# Designing a minibinder for Photosystem I P700 chlorophyll a apoprotein A2

Target sequence: MFKKTLITFALAAALVGCVSQSTYNQEVQTANTYAGQSKAYQALDAQLQQEIKADQVRIKELQGRLTVTLIDEIVFSSGSAQMNAKGREALEKIVGTLQSVTDKRIVVRGYTDDEPIGPELRQRYPTNWELSTARSSDVVRFLQAKGMDPTRLEASGFGQYQPVANNSTPAGRRENRRIEIVLTDMNF

Starting binder sequence: GPKIIKRYEKVVEADEVELMAALAKFLKEILATYPNQVVSIHLKELEPLPNGKSITRISIDVEL

Predicted structure:
Amino acid sequence: MFKKTLITFALAAALVGCVSQSTYNQEVQTANTYAGQSKAYQALDAQLQQEIKADQVRIKELQGRLTVTLIDEIVFSSGSAQMNAKGREALEKIVGTLQSVTDKRIVVRGYTDDEPIGPELRQRYPTNWELSTARSSDVVRFLQAKGMDPTRLEASGFGQYQPVANNSTPAGRRENRRIEIVLTDMNF
Amino acid sequence: GPKIIKRYEKVVEADEVELMAALAKFLKEILATYPNQVVSIHLKELEPLPNGKSITRISIDVEL
């Protein structure tokens, strides 16, 4: 009985015609996500926020995809691809929650700012592509060591070419130096 | 026009240090062919092995 009401709500939202077709489709899809699927993600987001201090991680949901963002400075030792104790502590708090979201792939994505790698690291990490990949791989290995099924896990490195802030400022570069843990569909 | 992605793959048996070295070598070969292109790198463990080793697929996506 209750589930039939939800289906009716989704159909009613499709009749709005005062916006452009592409804008309308985006708004309808967002509303349907919140009406049907987003309650599960809202509960997960609330659980993660309760378990992790807001200043250590950012969490957002967009179009049914949950993304947990960690700033590299908080997670990694300076000039290292290995997580520090604070980063391990933060990730450990979310492992149980990540495990509870079945039938999702977990992709760890590494990103950098646009600064070249310093001389001491360049022998091991010639470019920001290697560095970002090494960092995401360390996170994946940590999650696997904590009991995550490796068939759900993937490590990806994007280097410097996916900025979310202005690389010309120190604050923007700090925002670009990040790890994203993305829960996505297994059939990607 | 549409974005074209060309994927190059290599499967390696390696621990973490050997895997990163294999990645660096493979990426160098790809960038020698595509010196001005943006790439993304993807590591997927296919099979765990003893002593911290694994069978891992390295995929490099080149944006043409």

All structures and binding outcomes here are computational predictions, and none has been measured.

## The binder's strand and helix

Which better describes the S40L mutant: a stronger predicted binder than the starting design, or a weaker one? A far weaker one. Binder Ser40, on strand 2, rests against target Phe158. Leucine keeps that contact, and binder His42 gains a hydrogen bond to target Glu154, so the contacts do not explain the drop. The site may favor a small side chain.

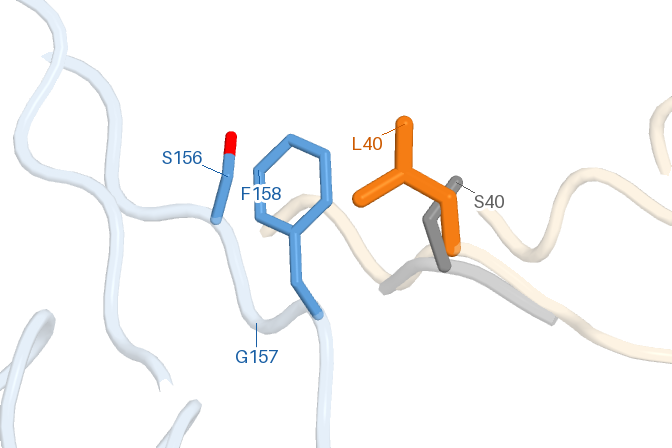
S40L near target Ser156, Gly157 and Phe158, with the old side chain gray, the new one orange and target residues blue. Here and below, any dashes link polar atoms that lie close in one sampled model; the description keeps to bonds found in a majority of the models.

Is L31K expected to strengthen or weaken the complex? To strengthen it, and the mutation is carried forward. Binder Leu31, on helix 1, touches target Trp129, as does lysine. Lysine can lay its carbon chain along an aromatic ring while keeping its charge in water, which may suit this spot.

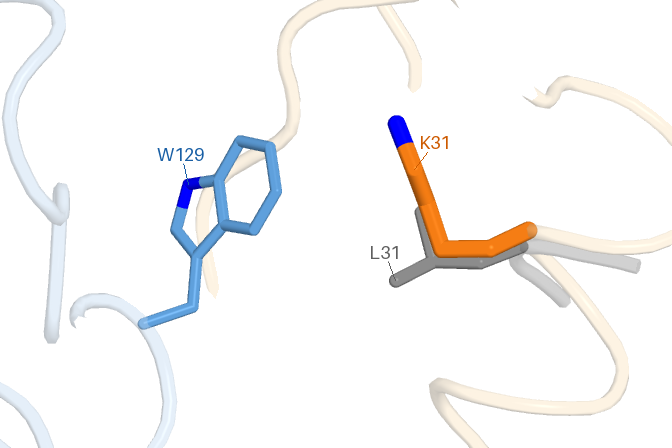
L31K beside target Trp129.

Can you tell whether K44A helps or damages the interface? Predicted binding suffers. Binder Lys44 reaches from strand 2 to form hydrogen bonds with the backbone of target Thr151 and Leu153. Alanine makes no lasting contact, probably because it lacks both the reach and the amino group.

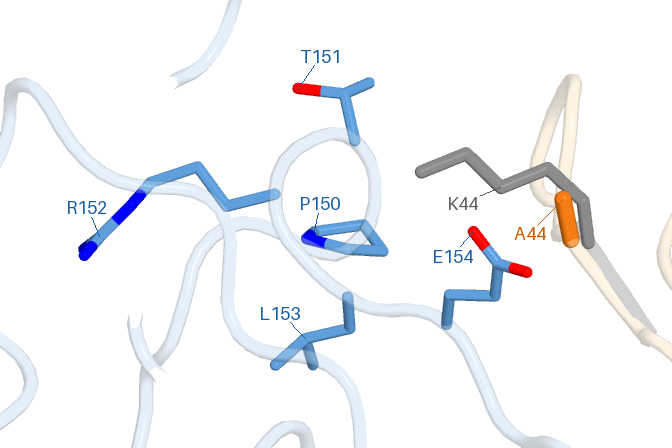
K44A beside the target stretch from Pro150 to Glu154.

Is the I41K mutant modelled as a stronger or weaker binder than the best design so far? A much weaker one. Binder Ile41, on strand 2, nestles against target Trp129 and Thr133 and pairs its backbone with target Gly157. The mutant cannot be placed reliably, so its contacts are unknown. Burying a charge here is plausibly too costly.

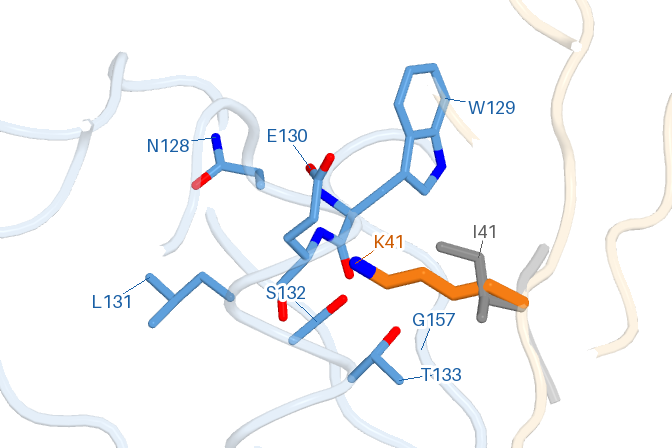
I41K laid onto the earlier design's pose, near target Trp129, Thr133 and Gly157.

Does A24Q strengthen or weaken the predicted complex? It weakens it. Binder Ala24, on helix 1, lies against target Pro126, and glutamine does too. The unchanged contact leaves the cause open, though a longer polar side chain may fit poorly where a methyl group suffices.

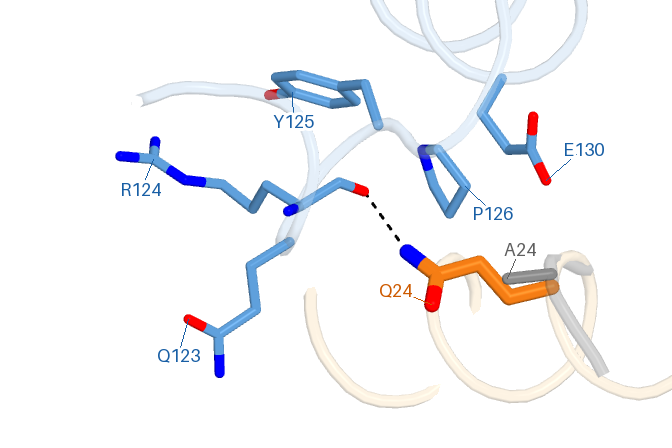
A24Q near target Tyr125, Pro126 and Glu130.

Would you expect V39L to benefit or harm the interface? Binding is predicted to suffer. At binder position 39, on strand 2, valine and leucine both touch target Trp129 and hydrogen-bond to it through their backbone. These contacts offer no explanation, but leucine's extra bulk may sit awkwardly against the ring.

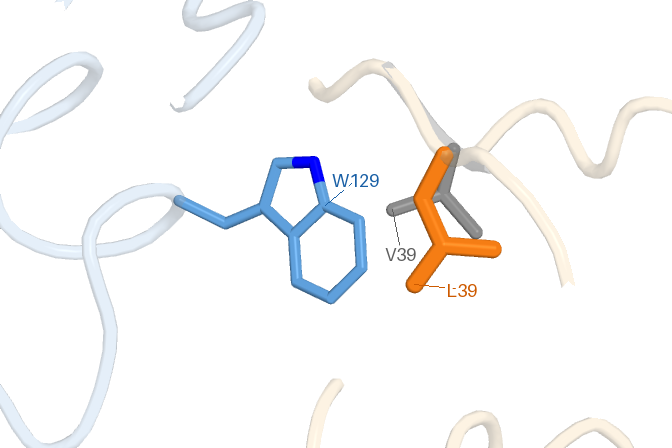
V39L beside target Trp129.

## Along helix 1

Does M20Y make a stronger or weaker binder than the best design so far? A far weaker one, by prediction. Binder Met20 touches target Ala134. Tyrosine keeps that contact, reaches target Tyr125 and forms a hydrogen bond with target Ser137. The new bond may not repay the cost of fitting a hydroxyl into this space and stripping away its water.

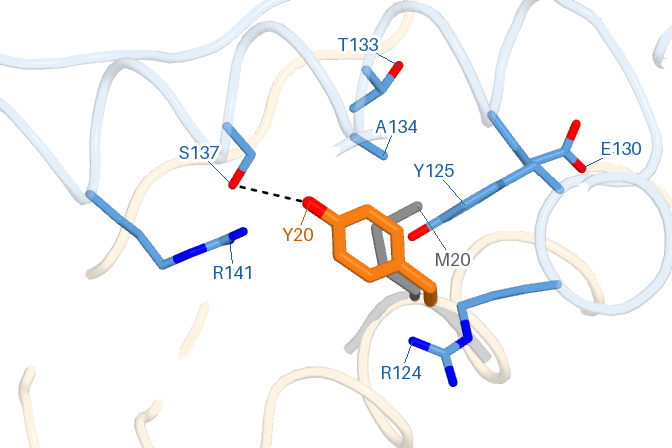
M20Y among target Tyr125, Ala134 and Ser137.

Does M20F tighten or loosen the modelled complex? It tightens it, and joins L31K in the best design so far. Where binder Met20 touches only target Ala134, phenylalanine also meets target Tyr125, Thr133 and Ser137. An aromatic ring seems to fill this patch well. Tyrosine differs only by its hydroxyl, which points to that group as the trouble in M20Y.

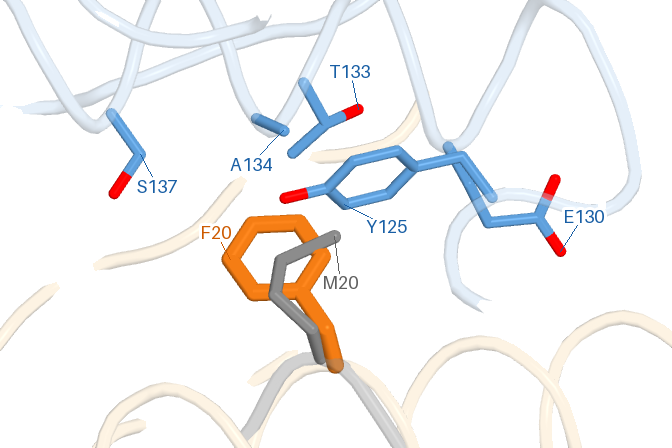
M20F among target Tyr125, Thr133, Ala134 and Ser137.

Can you tell whether T33K damages the interface? Predicted binding holds about level, and the mutation is not kept. Neither threonine nor lysine at binder position 33 makes a lasting target contact, which probably explains why the added charge matters so little.

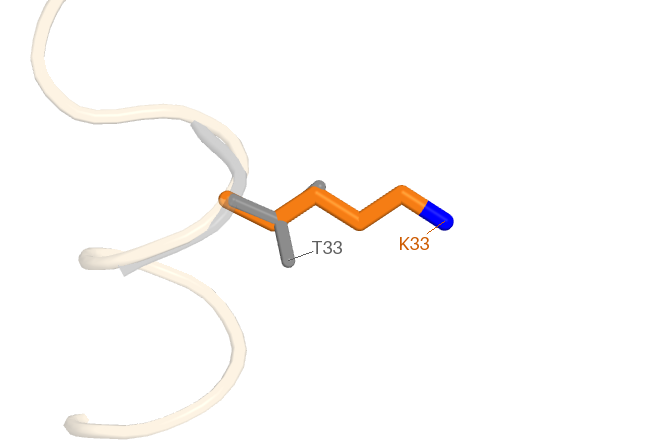
T33K, with no target residue close enough to be drawn.

## Strand 2 and the loop before it

Which describes the L43I mutant: stronger or weaker than the best design so far? Weaker, in the prediction. Binder Leu43 leans on target Thr133 and forms a backbone hydrogen bond with target Ala155. Isoleucine preserves both, so any cause, perhaps a subtle mismatch of shape, is not evident from the contacts.

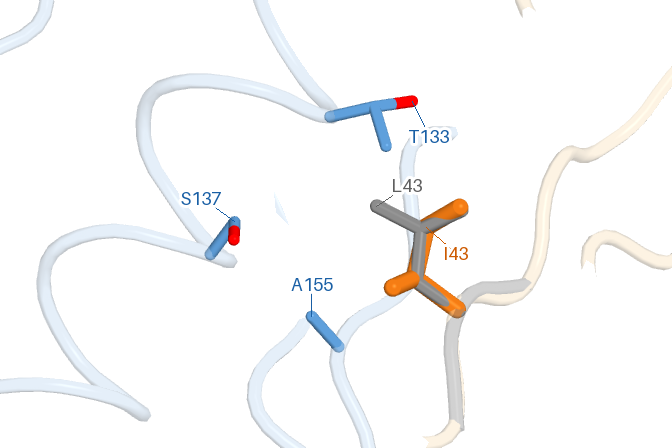
L43I near target Thr133, Ser137 and Ala155.

Is S40E predicted to strengthen or weaken the complex? To weaken it greatly. Glutamate touches target Phe158 as binder Ser40 does, but binder His42 no longer rests against target Ser156. Since nonpolar leucine and charged glutamate both fare badly at position 40, size is the likelier shared problem.

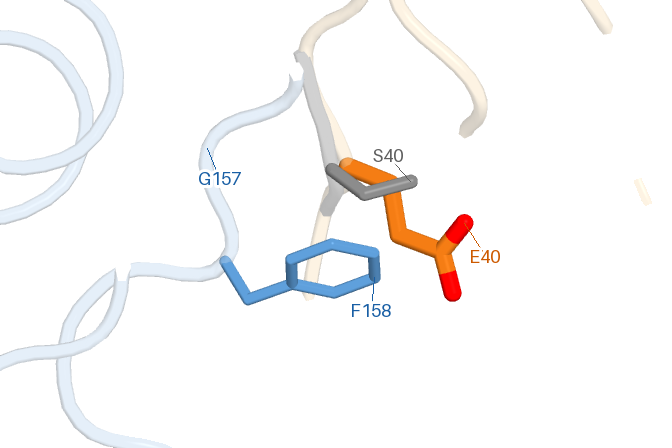
S40E beside target Gly157 and Phe158.

Would you say H42W helps or damages the interface? Computed binding suffers. Binder His42 touches target Ser156 and hydrogen-bonds to it. Tryptophan loses the bond while spreading across target Val107, Glu154, Ser156 and Phe158. Binder Lys44 also gains contact with target Glu154 and a hydrogen bond to the backbone of target Pro150. Histidine's specific polar fit may be worth more than this broader coverage.

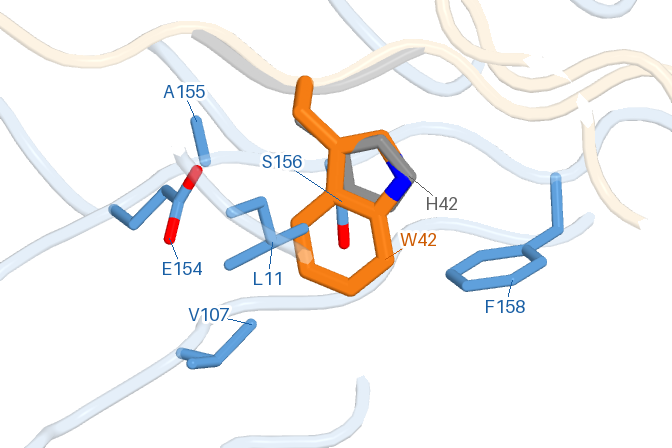
H42W near target Val107, Glu154, Ser156 and Phe158, with the old binder laid onto the new pose.

Is the V38I mutant a stronger or weaker binder than the best design so far? Neither; it is predicted to bind about equally, and valine stays. Binder Val38, in the loop, touches target Tyr161. Isoleucine offers the same partner a similar nonpolar surface, and its extra carbon apparently adds little.

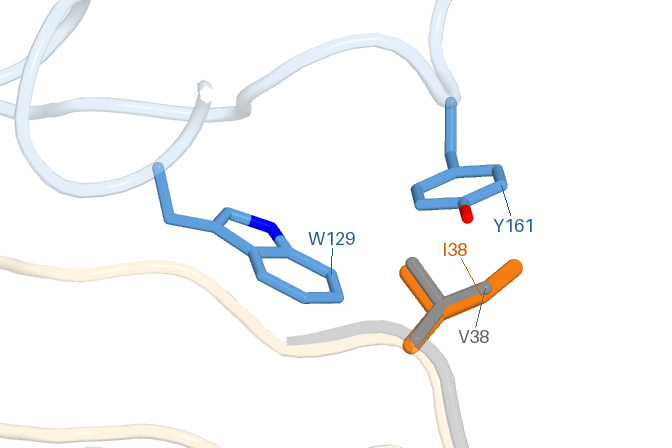
V38I near target Trp129 and Tyr161.

Does V39N strengthen or weaken the computed complex? It strengthens it, and is carried forward with L31K and M20F. Binder Val39 lies against target Trp129 and bonds to it through the backbone, whereas asparagine only grazes target Trp129 and Phe158.

The neighbors change too. Binder Val38 moves from target Tyr161 to Trp129, binder Lys31 leaves that tryptophan, and binder His42 gains a hydrogen bond to target Glu154. The benefit may come from this rearrangement more than from asparagine's own contacts.

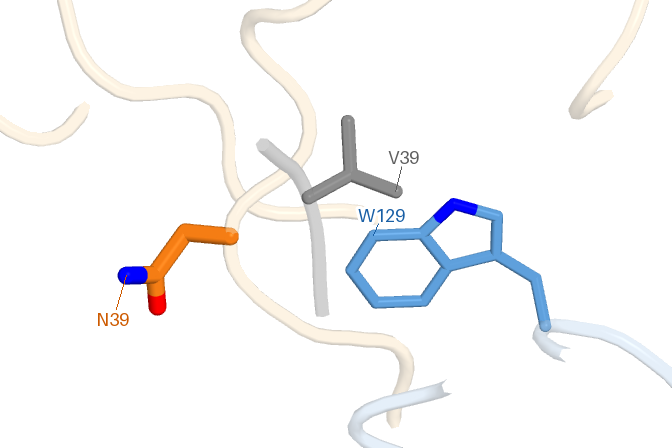
V39N beside target Trp129.

Can you say whether L43H improves or damages the interface? Predicted binding suffers badly. Histidine keeps the backbone bond from binder position 43 to target Ala155, touches target Ala155 and Ser137 in place of Thr133, and hydrogen-bonds to that serine. Meanwhile, binder Phe20 loses target Tyr125, and binder Leu23 loses target Glu130 and Thr133. A polar ring here may unseat the neighboring helix.

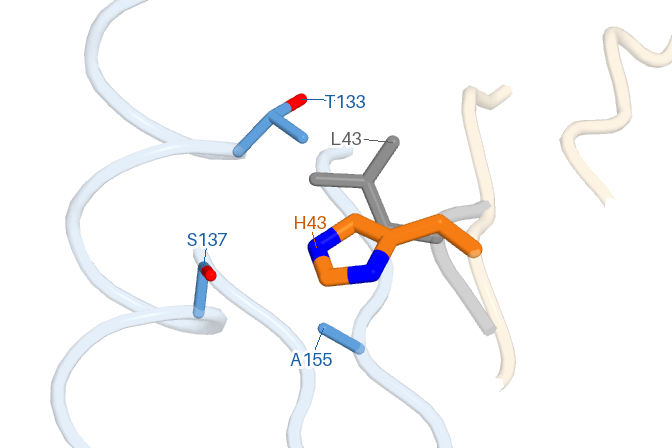
L43H near target Thr133, Ser137 and Ala155.

Does L43V give a stronger or weaker binder than the best design so far? Neither; modelled binding is about the same, and leucine stays. Valine keeps the backbone bond to target Ala155 but loses leucine's contact with target Thr133, and binder His42 loses its bond to target Glu154. Valine branches near the backbone as isoleucine does, so branching alone seems not to explain L43I, although that mutant lacks V39N.

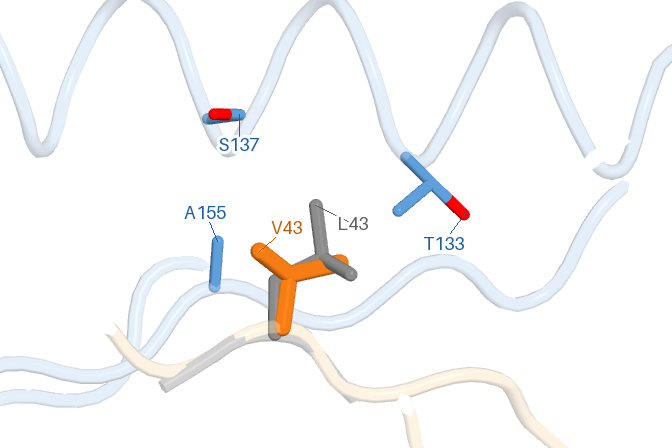
L43V near target Thr133, Ser137 and Ala155.

## The helix face beside target Trp129

Is L27H expected to strengthen or weaken the complex? It does neither in the prediction, and leucine is retained. Binder Leu27 touches target Trp129. Histidine keeps that contact and also meets target Glu130, forming a hydrogen bond with it, while binder Lys44 gains contact with target Glu154. However, binder Ala24 loses target Glu130, and binder His42 loses its bond to target Glu154. The gains and losses may cancel.

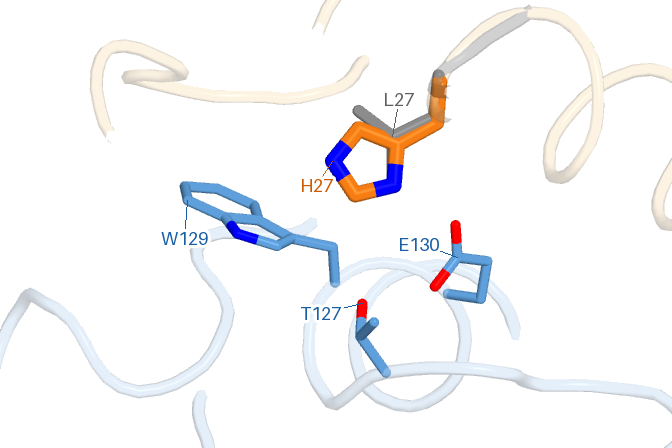
L27H near target Thr127, Trp129 and Glu130.

## The whole interface

The best design overall carries M20F, L31K and V39N. It is predicted to bind far better than the starting design, and its interface is modelled with confidence.

Final binder sequence: GPKIIKRYEKVVEADEVELFAALAKFLKEIKATYPNQVNSIHLKELEPLPNGKSITRISIDVEL

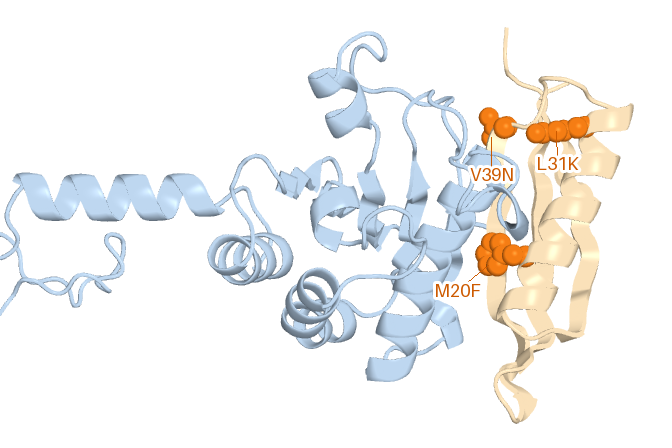
The final complex, with the target pale blue, the binder pale orange and the side chains changed by M20F, L31K and V39N as orange spheres.

The predictions favor a binder strand whose backbone pairs with target Gly157 and Ala155 through positions 41 and 43. These suit nonpolar side chains: isoleucine at 41, and leucine or valine at 43. Around them, the favored binder residues are asparagine at 39, a small serine at 40, a hydrogen-bonding histidine at 42, and a lysine at 44 that reaches the target backbone.

On the binder helix, the predictions favor phenylalanine at 20, compact alanine at 24 and lysine at 31, with leucine or histidine at 27 against target Trp129. Binder Glu16 forms a salt bridge with target Arg141, binder Leu23 meets target Glu130 and Thr133, and binder Glu45 hydrogen-bonds to target Gln144, though no mutant tests these positions.

The predictions disfavor larger side chains at binder positions 24, 40 and 42, leucine at 39, lysine at 41, isoleucine at 43 and alanine at 44. They also strongly disfavor tyrosine at 20 and histidine at 43, even though each adds a hydrogen bond to target Ser137.